Notes on a minibinder against a Thermoprotei exonuclease

The target was an exonuclease from Thermoprotei, possibly a single domain of it, with the sequence: MLAVLVHNISSAQRLIEIAKFIFNYTSQSKVQTLILSRTTGSAAQSGIPEISKLAYRHNRSVLIVNEIEEAIELVKPDKVFIAATSIKPSIKVDEIVSFIKKHRVLLVFPGSEEAFSKHDLTLGLPFSIEGINEKIGVVPYISIILHEIVKQLN

The starting design was a 92-residue minibinder: QSEIEKAKEEVKKALEKAKDKIKFKEKKNRYEITPKESDIKMELEVKEKKKGKIIFALYVNGKRVFEIAENTFKFPPPDFFPAIPPVIEAII

The predicted pose of the binder on its target:
């Protein structure tokens, strides 16, 4: 089972693009619920209504929480992996794929360039893909990582 | 007044602001929501998971579409109650 969390997103346009990708692209790996934590700005005001409409039309759902810990408490994942390039990764993507096949996995993505506090980074195992970080844009960053994972799940 | 009763009052206030587009009826742990110009049936479940953690779950035609987990002890609290009527409006 795979759950996806986007942390600290403030742009409605970016949030809508992420939701369109997740709800249309990951159908084989089926991300049933898009989770958001610390959603602010236009993402909260106009993005959340729009992605909730998209979720309804795609037979999916949206979960809004304040902090990553609250998502962990509700989802009860066996493993939490954090897409973070600011620290040395402790796990490889192919290991994450093997966990998803057998366990409850929460993938945590940044919604902005400096999304994570030091505390946030302690909540799971950091991972990244070499040469890629959120500075290429959070939408392409999330999309490339999810594509790599979904490709290996097939 | 318990935390769940406070949360239900805030939800009621938010739903009242949308009365031009919906009718709603309060039940023990949910609101039954009937859009005026749609045959979509909605329910908003209000549930206390543990003290100070209230969950609002919106069901549309029996399927869970949108959920907010609100921590009423957080200071200052993020306020997701304003998101509920816009979400309902976007779906109908």
């Amino acid at each position: 089972m795979l759950a996806v969390l986007v942390h600290n997103i403030s742009s409605a346009q970016r949030l809508i693009e992420i939701a369109k990708f997740i709800f249309n692209y990951t159908s084989q790996s089926k991300v049933q619920t898009l989770i958001l934590s610390r959603t602010t700005g236009s993402a909260a005001q106009s993005g959340i209504p729009e992605i909730s409409k998209l979720a309804y039309r795609h037979n999916r759902s949206v979960l809004i929480v304040n902090e990553i810990e609250e998502a962990i408490e509700l989802v009860k994942p066996d493993k939490v992996f954090i897409a973070a390039t600011s620290i040395k990764p402790s796990i490889k993507v192919d290991e994450i794929v093997s966990f998803i096949k057998k366990h409850r996995v929460l993938l945590v993505f940044p919604g902005s360039e400096e999304a994570f506090s030091k505390h946030d980074l302690t909540l799971g195992l950091p991972f990244s893909i070499e040469g890629i970080n959120e500075k290429i844009g959070v939408v392409p960053y999330i999309s490339i990582i999810l594509h790599e994972i979904v490709k290996q799940l097939n | 007044q318990s935390e769940i009763e406070k949360a239900k009052e805030e939800v009621k206030k938010a739903l009242e602001k949308a009365k031009d587009k919906i009718k709603f009826k309060e039940k023990k742990n949910r609101y039954e929501i009937t859009p005026k110009e749609s045959d979509i049936k909605m329910e908003l479940e209000v549930k206390e998971k543990k003290k100070g953690k209230i969950i609002f779950a919106l069901y549309v035609n029996g399927k869970r579409v949108f959920e907010i987990a609100e921590n009423t002890f957080k200071f200052p609290p993020p306020d997701f109650f304003p998101a509920i009527p816009p979400v309902i409006e976007a779906i109908i």

The site centred on a target strand running from Ser61 to Val65. The binder's fifth strand paired with it through backbone hydrogen bonds, while the binder's second helix lay against a target helix bearing Ile48, Pro49, Ser52 and Tyr56. Target Glu70, Glu73 and Leu74 formed another edge of the site. All structures and outcomes here came from computation, and none was checked by experiment.

The first mutant changed valine 87 to asparagine, in the binder's second helix, and predicted binding was far weaker than for the starting design. Val87 had rested against target Ile48 and Ser52, but with asparagine the complex could not be modelled reliably. A polar amide was probably hard to bury against the hydrocarbon of Ile48.

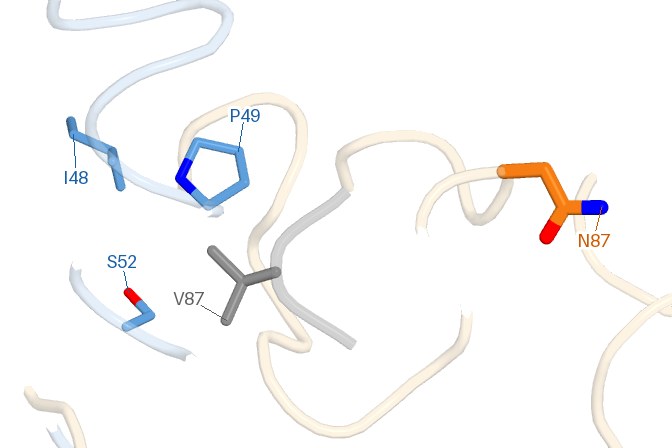
Valine 87 to asparagine, overlaid on the earlier design's pose near target Ile48, Pro49 and Ser52, with the old side chain gray, the new one orange and target residues blue. These views use one predicted model apiece and draw its polar contacts as dashes; a bond that most other predictions lack is treated as absent in the text.

Changing asparagine 71 to leucine, in the binder's fifth strand, left predicted binding about the same. Asn71 had hydrogen-bonded to target Glu70, whereas leucine simply lay against it. The bond seemed to be worth little, perhaps because water could satisfy the glutamate equally well.

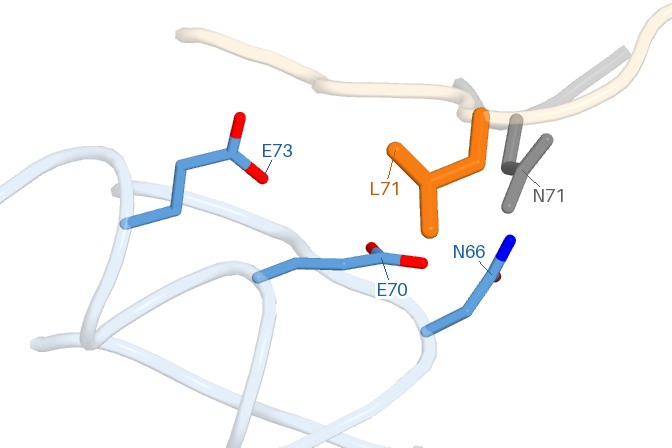
Asparagine 71 to leucine, with target Asn66, Glu70 and Glu73.

Arginine 64 to methionine, in the same binder strand, also made no appreciable difference to predicted binding. Both side chains only grazed target Arg60 and Ser61, so the positive charge apparently had little role at the interface.

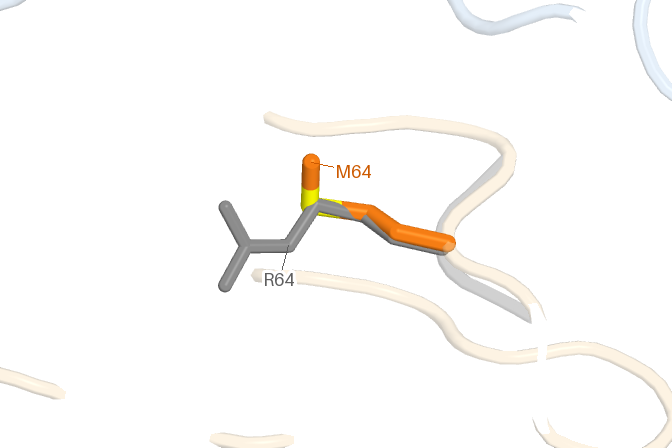
Arginine 64 to methionine, with no target residue close enough to be drawn.

A double mutant in the binder's second helix, proline 86 to arginine with valine 87 to leucine, gave a large predicted loss. Pro86 had sat against target Pro49, while arginine hydrogen-bonded to target Ser46. Leu87 touched Pro49 instead of valine's partners, Ile48 and Ser52, and binder Val65 picked up contact with Ser52. The bulkier pair may have unseated the helix, though neither replacement could be blamed individually.

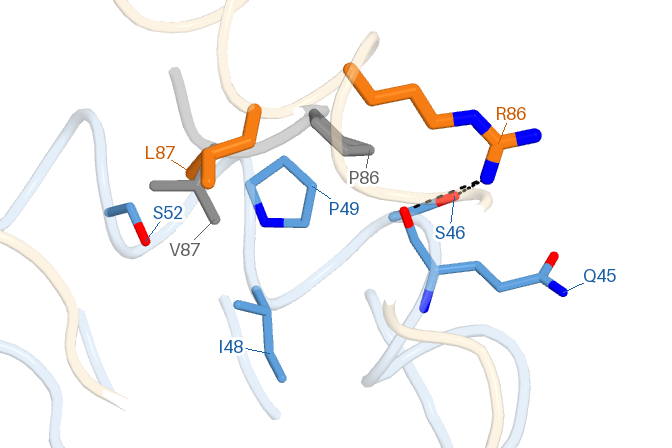
Proline 86 to arginine and valine 87 to leucine, with target Gln45, Ser46, Ile48, Pro49 and Ser52.

Phenylalanine 66 to glutamine, made together with isoleucine 91 to proline, was predicted to diminish binding greatly. From the binder's fifth strand, Phe66 had covered the nonpolar patch of target Ile48, Val62 and Ile64, and from its second helix Ile91 had leaned on target Tyr56. No dependable bound structure emerged for the mutant. Glutamine would be a polar substitute for the ring, and proline could disturb the helix, so either or both might have been responsible.

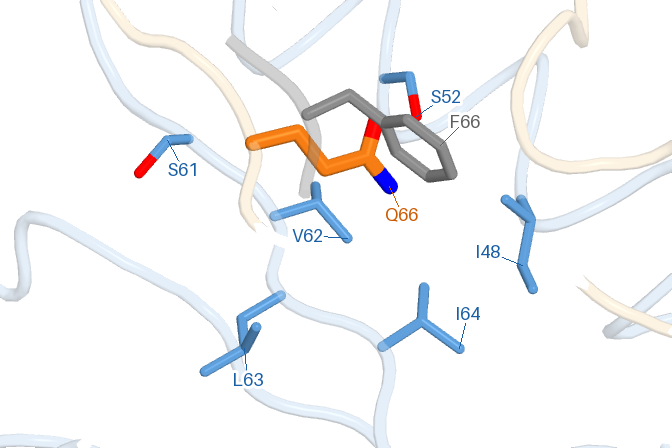
Phenylalanine 66 to glutamine, overlaid on the earlier design's pose near target Ile48, Ser52, Ser61, Val62, Leu63 and Ile64.

With alanine 90 to methionine, in the binder's second helix, predicted binding was much weaker. Alanine had touched only target Pro49, while methionine also reached target Glu50 and Lys53. A long nonpolar chain may have been poorly suited to these charged neighbours, although the contacts alone did not explain so large a loss.

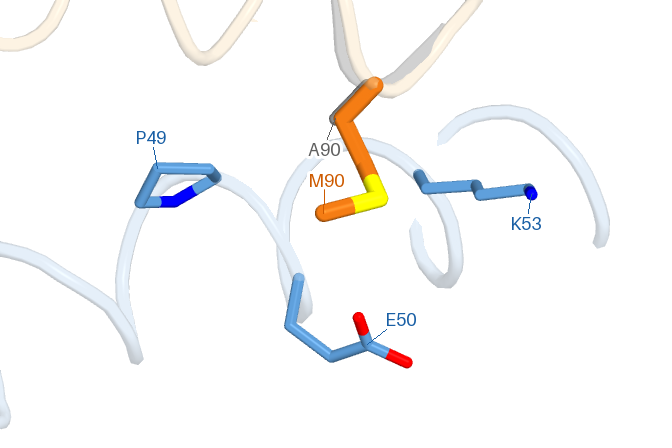
Alanine 90 to methionine, with target Pro49, Glu50 and Lys53.

Glutamate 67 to threonine, in the binder's fifth strand, was predicted to boost binding. Both residues made backbone hydrogen bonds to target Val62 and Ile64 and lay against target Leu63, so the contacts offered no explanation. Threonine is branched near the backbone and favors strands, and it may have steadied the pairing while removing a charge beside the leucine. This mutant became the working design.

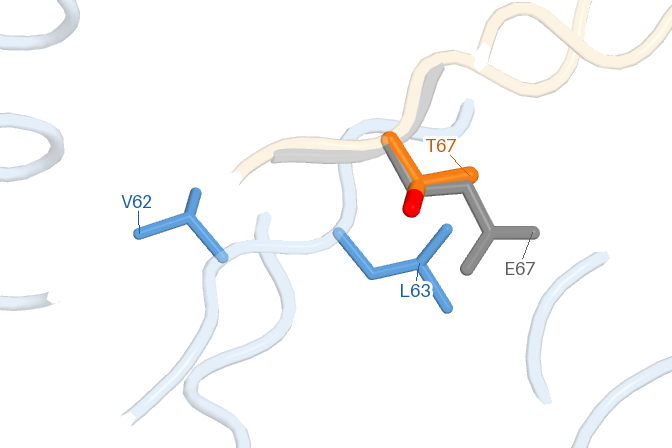
Glutamate 67 to threonine, with target Val62 and Leu63.

Combining isoleucine 68 to methionine with proline 78 to tyrosine left predicted binding level with the working design. Binder position 68, in the fifth strand, still touched target Ile64, and position 78, in a loop, still touched target Asn66. Both appeared to have room for a different shape, unless their effects cancelled.

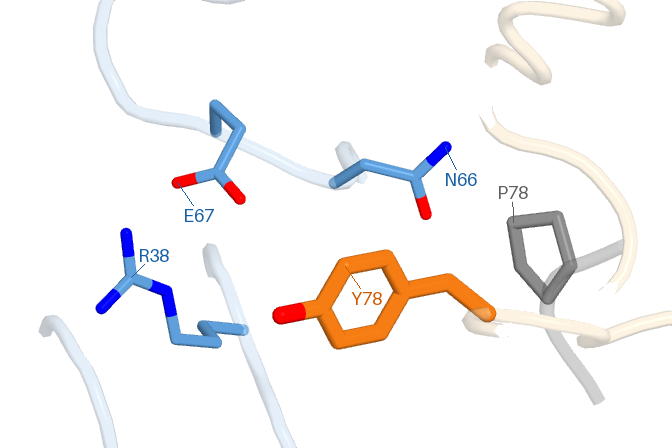
Proline 78 to tyrosine, with target Arg38, Asn66 and Glu67.

Isoleucine 91 to methionine, in the binder's second helix, brought neither a predicted gain nor a loss. Methionine kept isoleucine's contact with target Tyr56 and extended to target Ser52 and Lys53. Elsewhere, binder Asn71 came against target Glu70 and binder Phe80 against target Asn66. Covering the tyrosine with a nonpolar chain seemed sufficient, with no evident return on the extra reach.

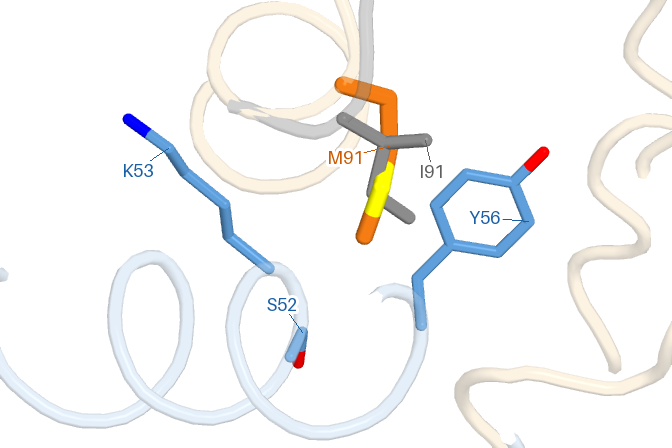
Isoleucine 91 to methionine, with target Ser52, Lys53 and Tyr56.

Predicted binding hardly moved with isoleucine 40 to lysine, in a binder loop. Isoleucine had only brushed target Tyr56, and lysine made fuller contact with it. Lysine can sit well against an aromatic ring, but this contact was probably too peripheral to matter.

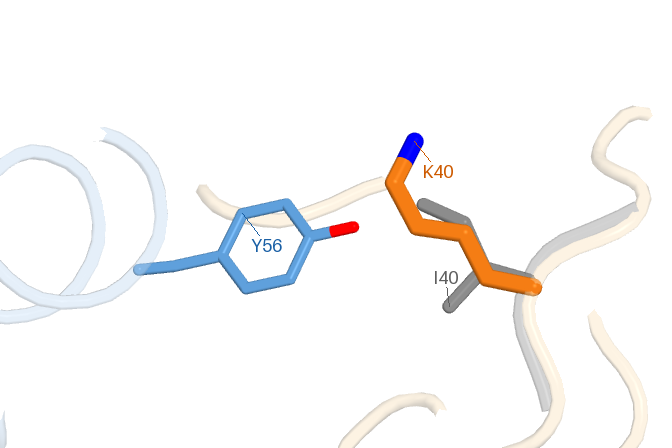
Isoleucine 40 to lysine, with target Tyr56.

Lysine 63 to leucine with valine 65 to alanine, both in the binder's fifth strand, made predicted binding far weaker. Lys63 had lain against target Asn59 and hydrogen-bonded to it, whereas leucine scarcely reached Asn59 or Tyr56. Ala65 kept the backbone bond to target Val62 but lost valine's contact with Tyr56. Intact strand pairing was apparently not enough, although the cost could not be divided between the replacements.

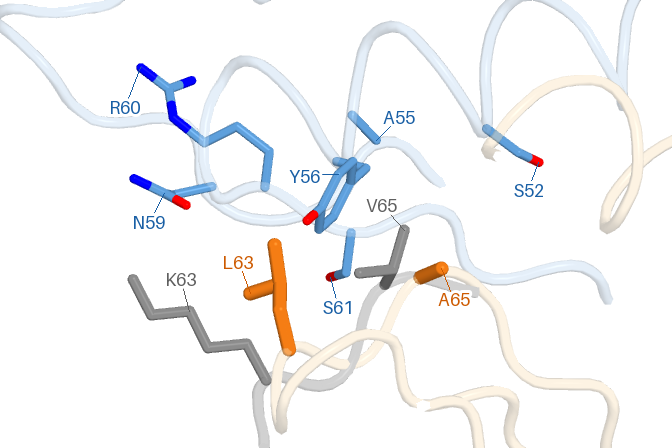
Lysine 63 to leucine and valine 65 to alanine, with target Ser52, Ala55, Tyr56, Asn59, Arg60 and Ser61.

Lysine 49 to arginine, paired with proline 86 to alanine, gave a predicted gain. In the binder's third strand, Lys49 had touched target Leu74 while sitting near the like charge of target Lys76. Arginine kept the Leu74 contact, no longer had that close approach, and formed a salt bridge with target Glu73. In the second helix, Ala86 touched target Pro49 as proline had, and binder Glu70 gained a hydrogen bond to target Asn66. Better charge pairing and a more regular helix were both plausible causes, but they were not separated. Both replacements joined Thr67 in the working design.

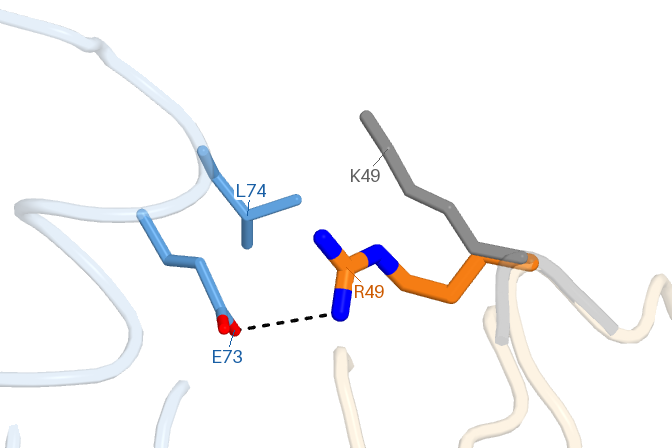
Lysine 49 to arginine, with target Glu73 and Leu74.

On this background, binder alanine 90 to glutamate left predicted binding essentially unchanged. Glutamate kept the contact with target Pro49 and reached target Lys53, but also approached the like charge of target Glu50. Attraction and repulsion may have balanced. Size alone therefore seemed an unlikely reason for the methionine result, though that mutant had been built on an earlier design.

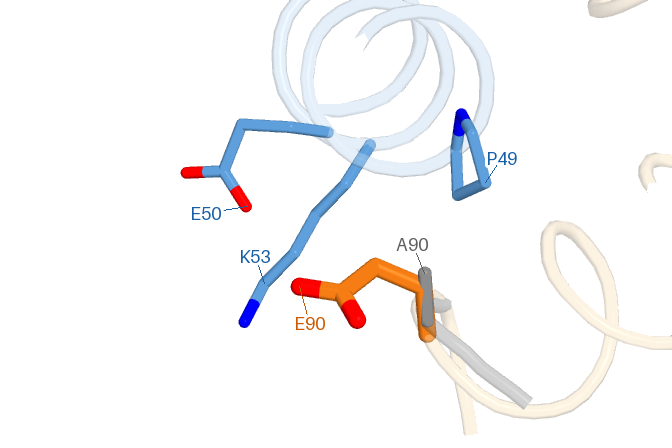
Alanine 90 to glutamate, with target Pro49, Glu50 and Lys53.

Binder valine 65 to lysine was predicted to diminish binding. Lysine retained the contact with target Tyr56 and the backbone bond to target Val62, and added a hydrogen bond to target Asn59. However, binder Lys63 lost its own bond to Asn59, binder Asn61 lost its bond to Tyr56, and binder Ala90 shifted from target Pro49 to Lys53. The long chain seemed to disrupt neighbours that compact valine had accommodated.

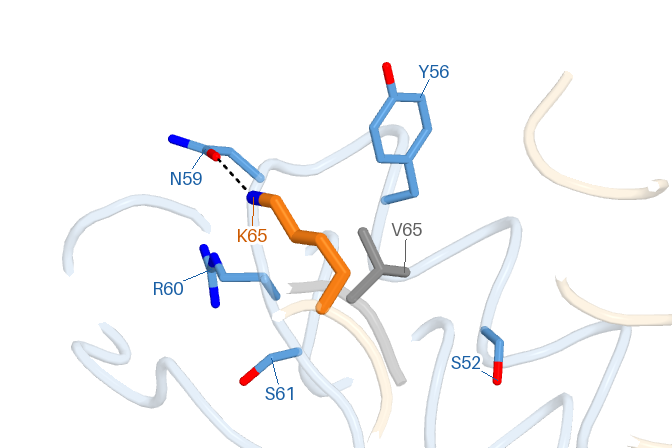
Valine 65 to lysine, with target Ser52, Tyr56, Asn59, Arg60 and Ser61.

For binder asparagine 71 to arginine, predicted binding stayed about where it was. The hydrogen bond to target Glu70 gave way to simple contact, with no salt bridge despite the opposite charges. As with leucine, the position appeared largely indifferent to its side chain.

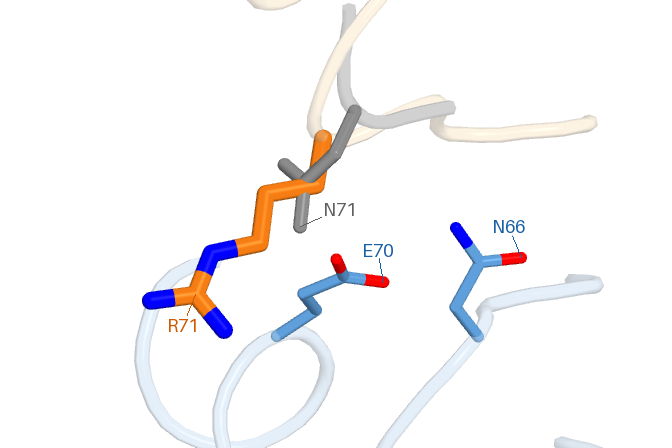
Asparagine 71 to arginine, with target Asn66 and Glu70.

The best design overall carried lysine 49 to arginine, glutamate 67 to threonine and proline 86 to alanine. Its interface was modelled with confidence, and its predicted binding was stronger than at the start. Its sequence was: QSEIEKAKEEVKKALEKAKDKIKFKEKKNRYEITPKESDIKMELEVKERKKGKIIFALYVNGKRVFTIAENTFKFPPPDFFPAIPAVIEAII

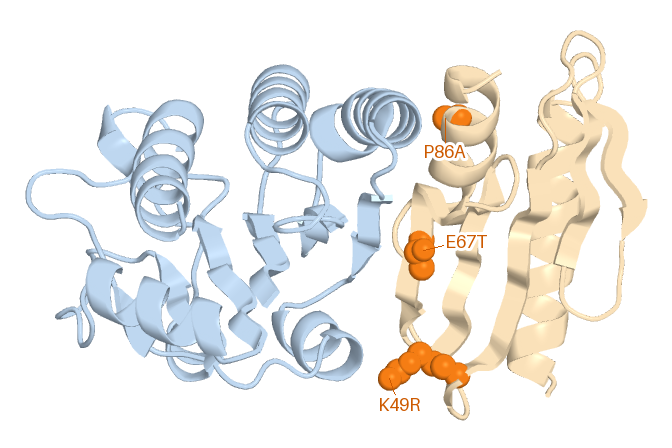
The final complex, with the target pale blue, the binder pale orange and side chains that differ from the start shown as orange spheres.

Against this target, the predictions favored a binder strand paired with target Val62 and Ile64, with threonine rather than glutamate at binder position 67 beside target Leu63. They favored compact valines at binder position 65, against target Tyr56, and position 87, against target Ile48 and Ser52. Binder Phe66 over the nonpolar patch and Lys63 at target Asn59 looked worth keeping, though each was changed only as part of a pair. The preferred design also placed binder Arg49, Lys50 and Lys53 around target Glu73, and small alanines at binder positions 86 and 90 against target Pro49. Isoleucine or methionine served at binder position 91, while positions 40, 64 and 71 tolerated the changes tried.

The predictions argued against asparagine at binder position 87, lysine at 65 and methionine at 90, and against enlarging 86 and 87 together. Added contacts often brought no predicted gain, particularly when existing ones were displaced.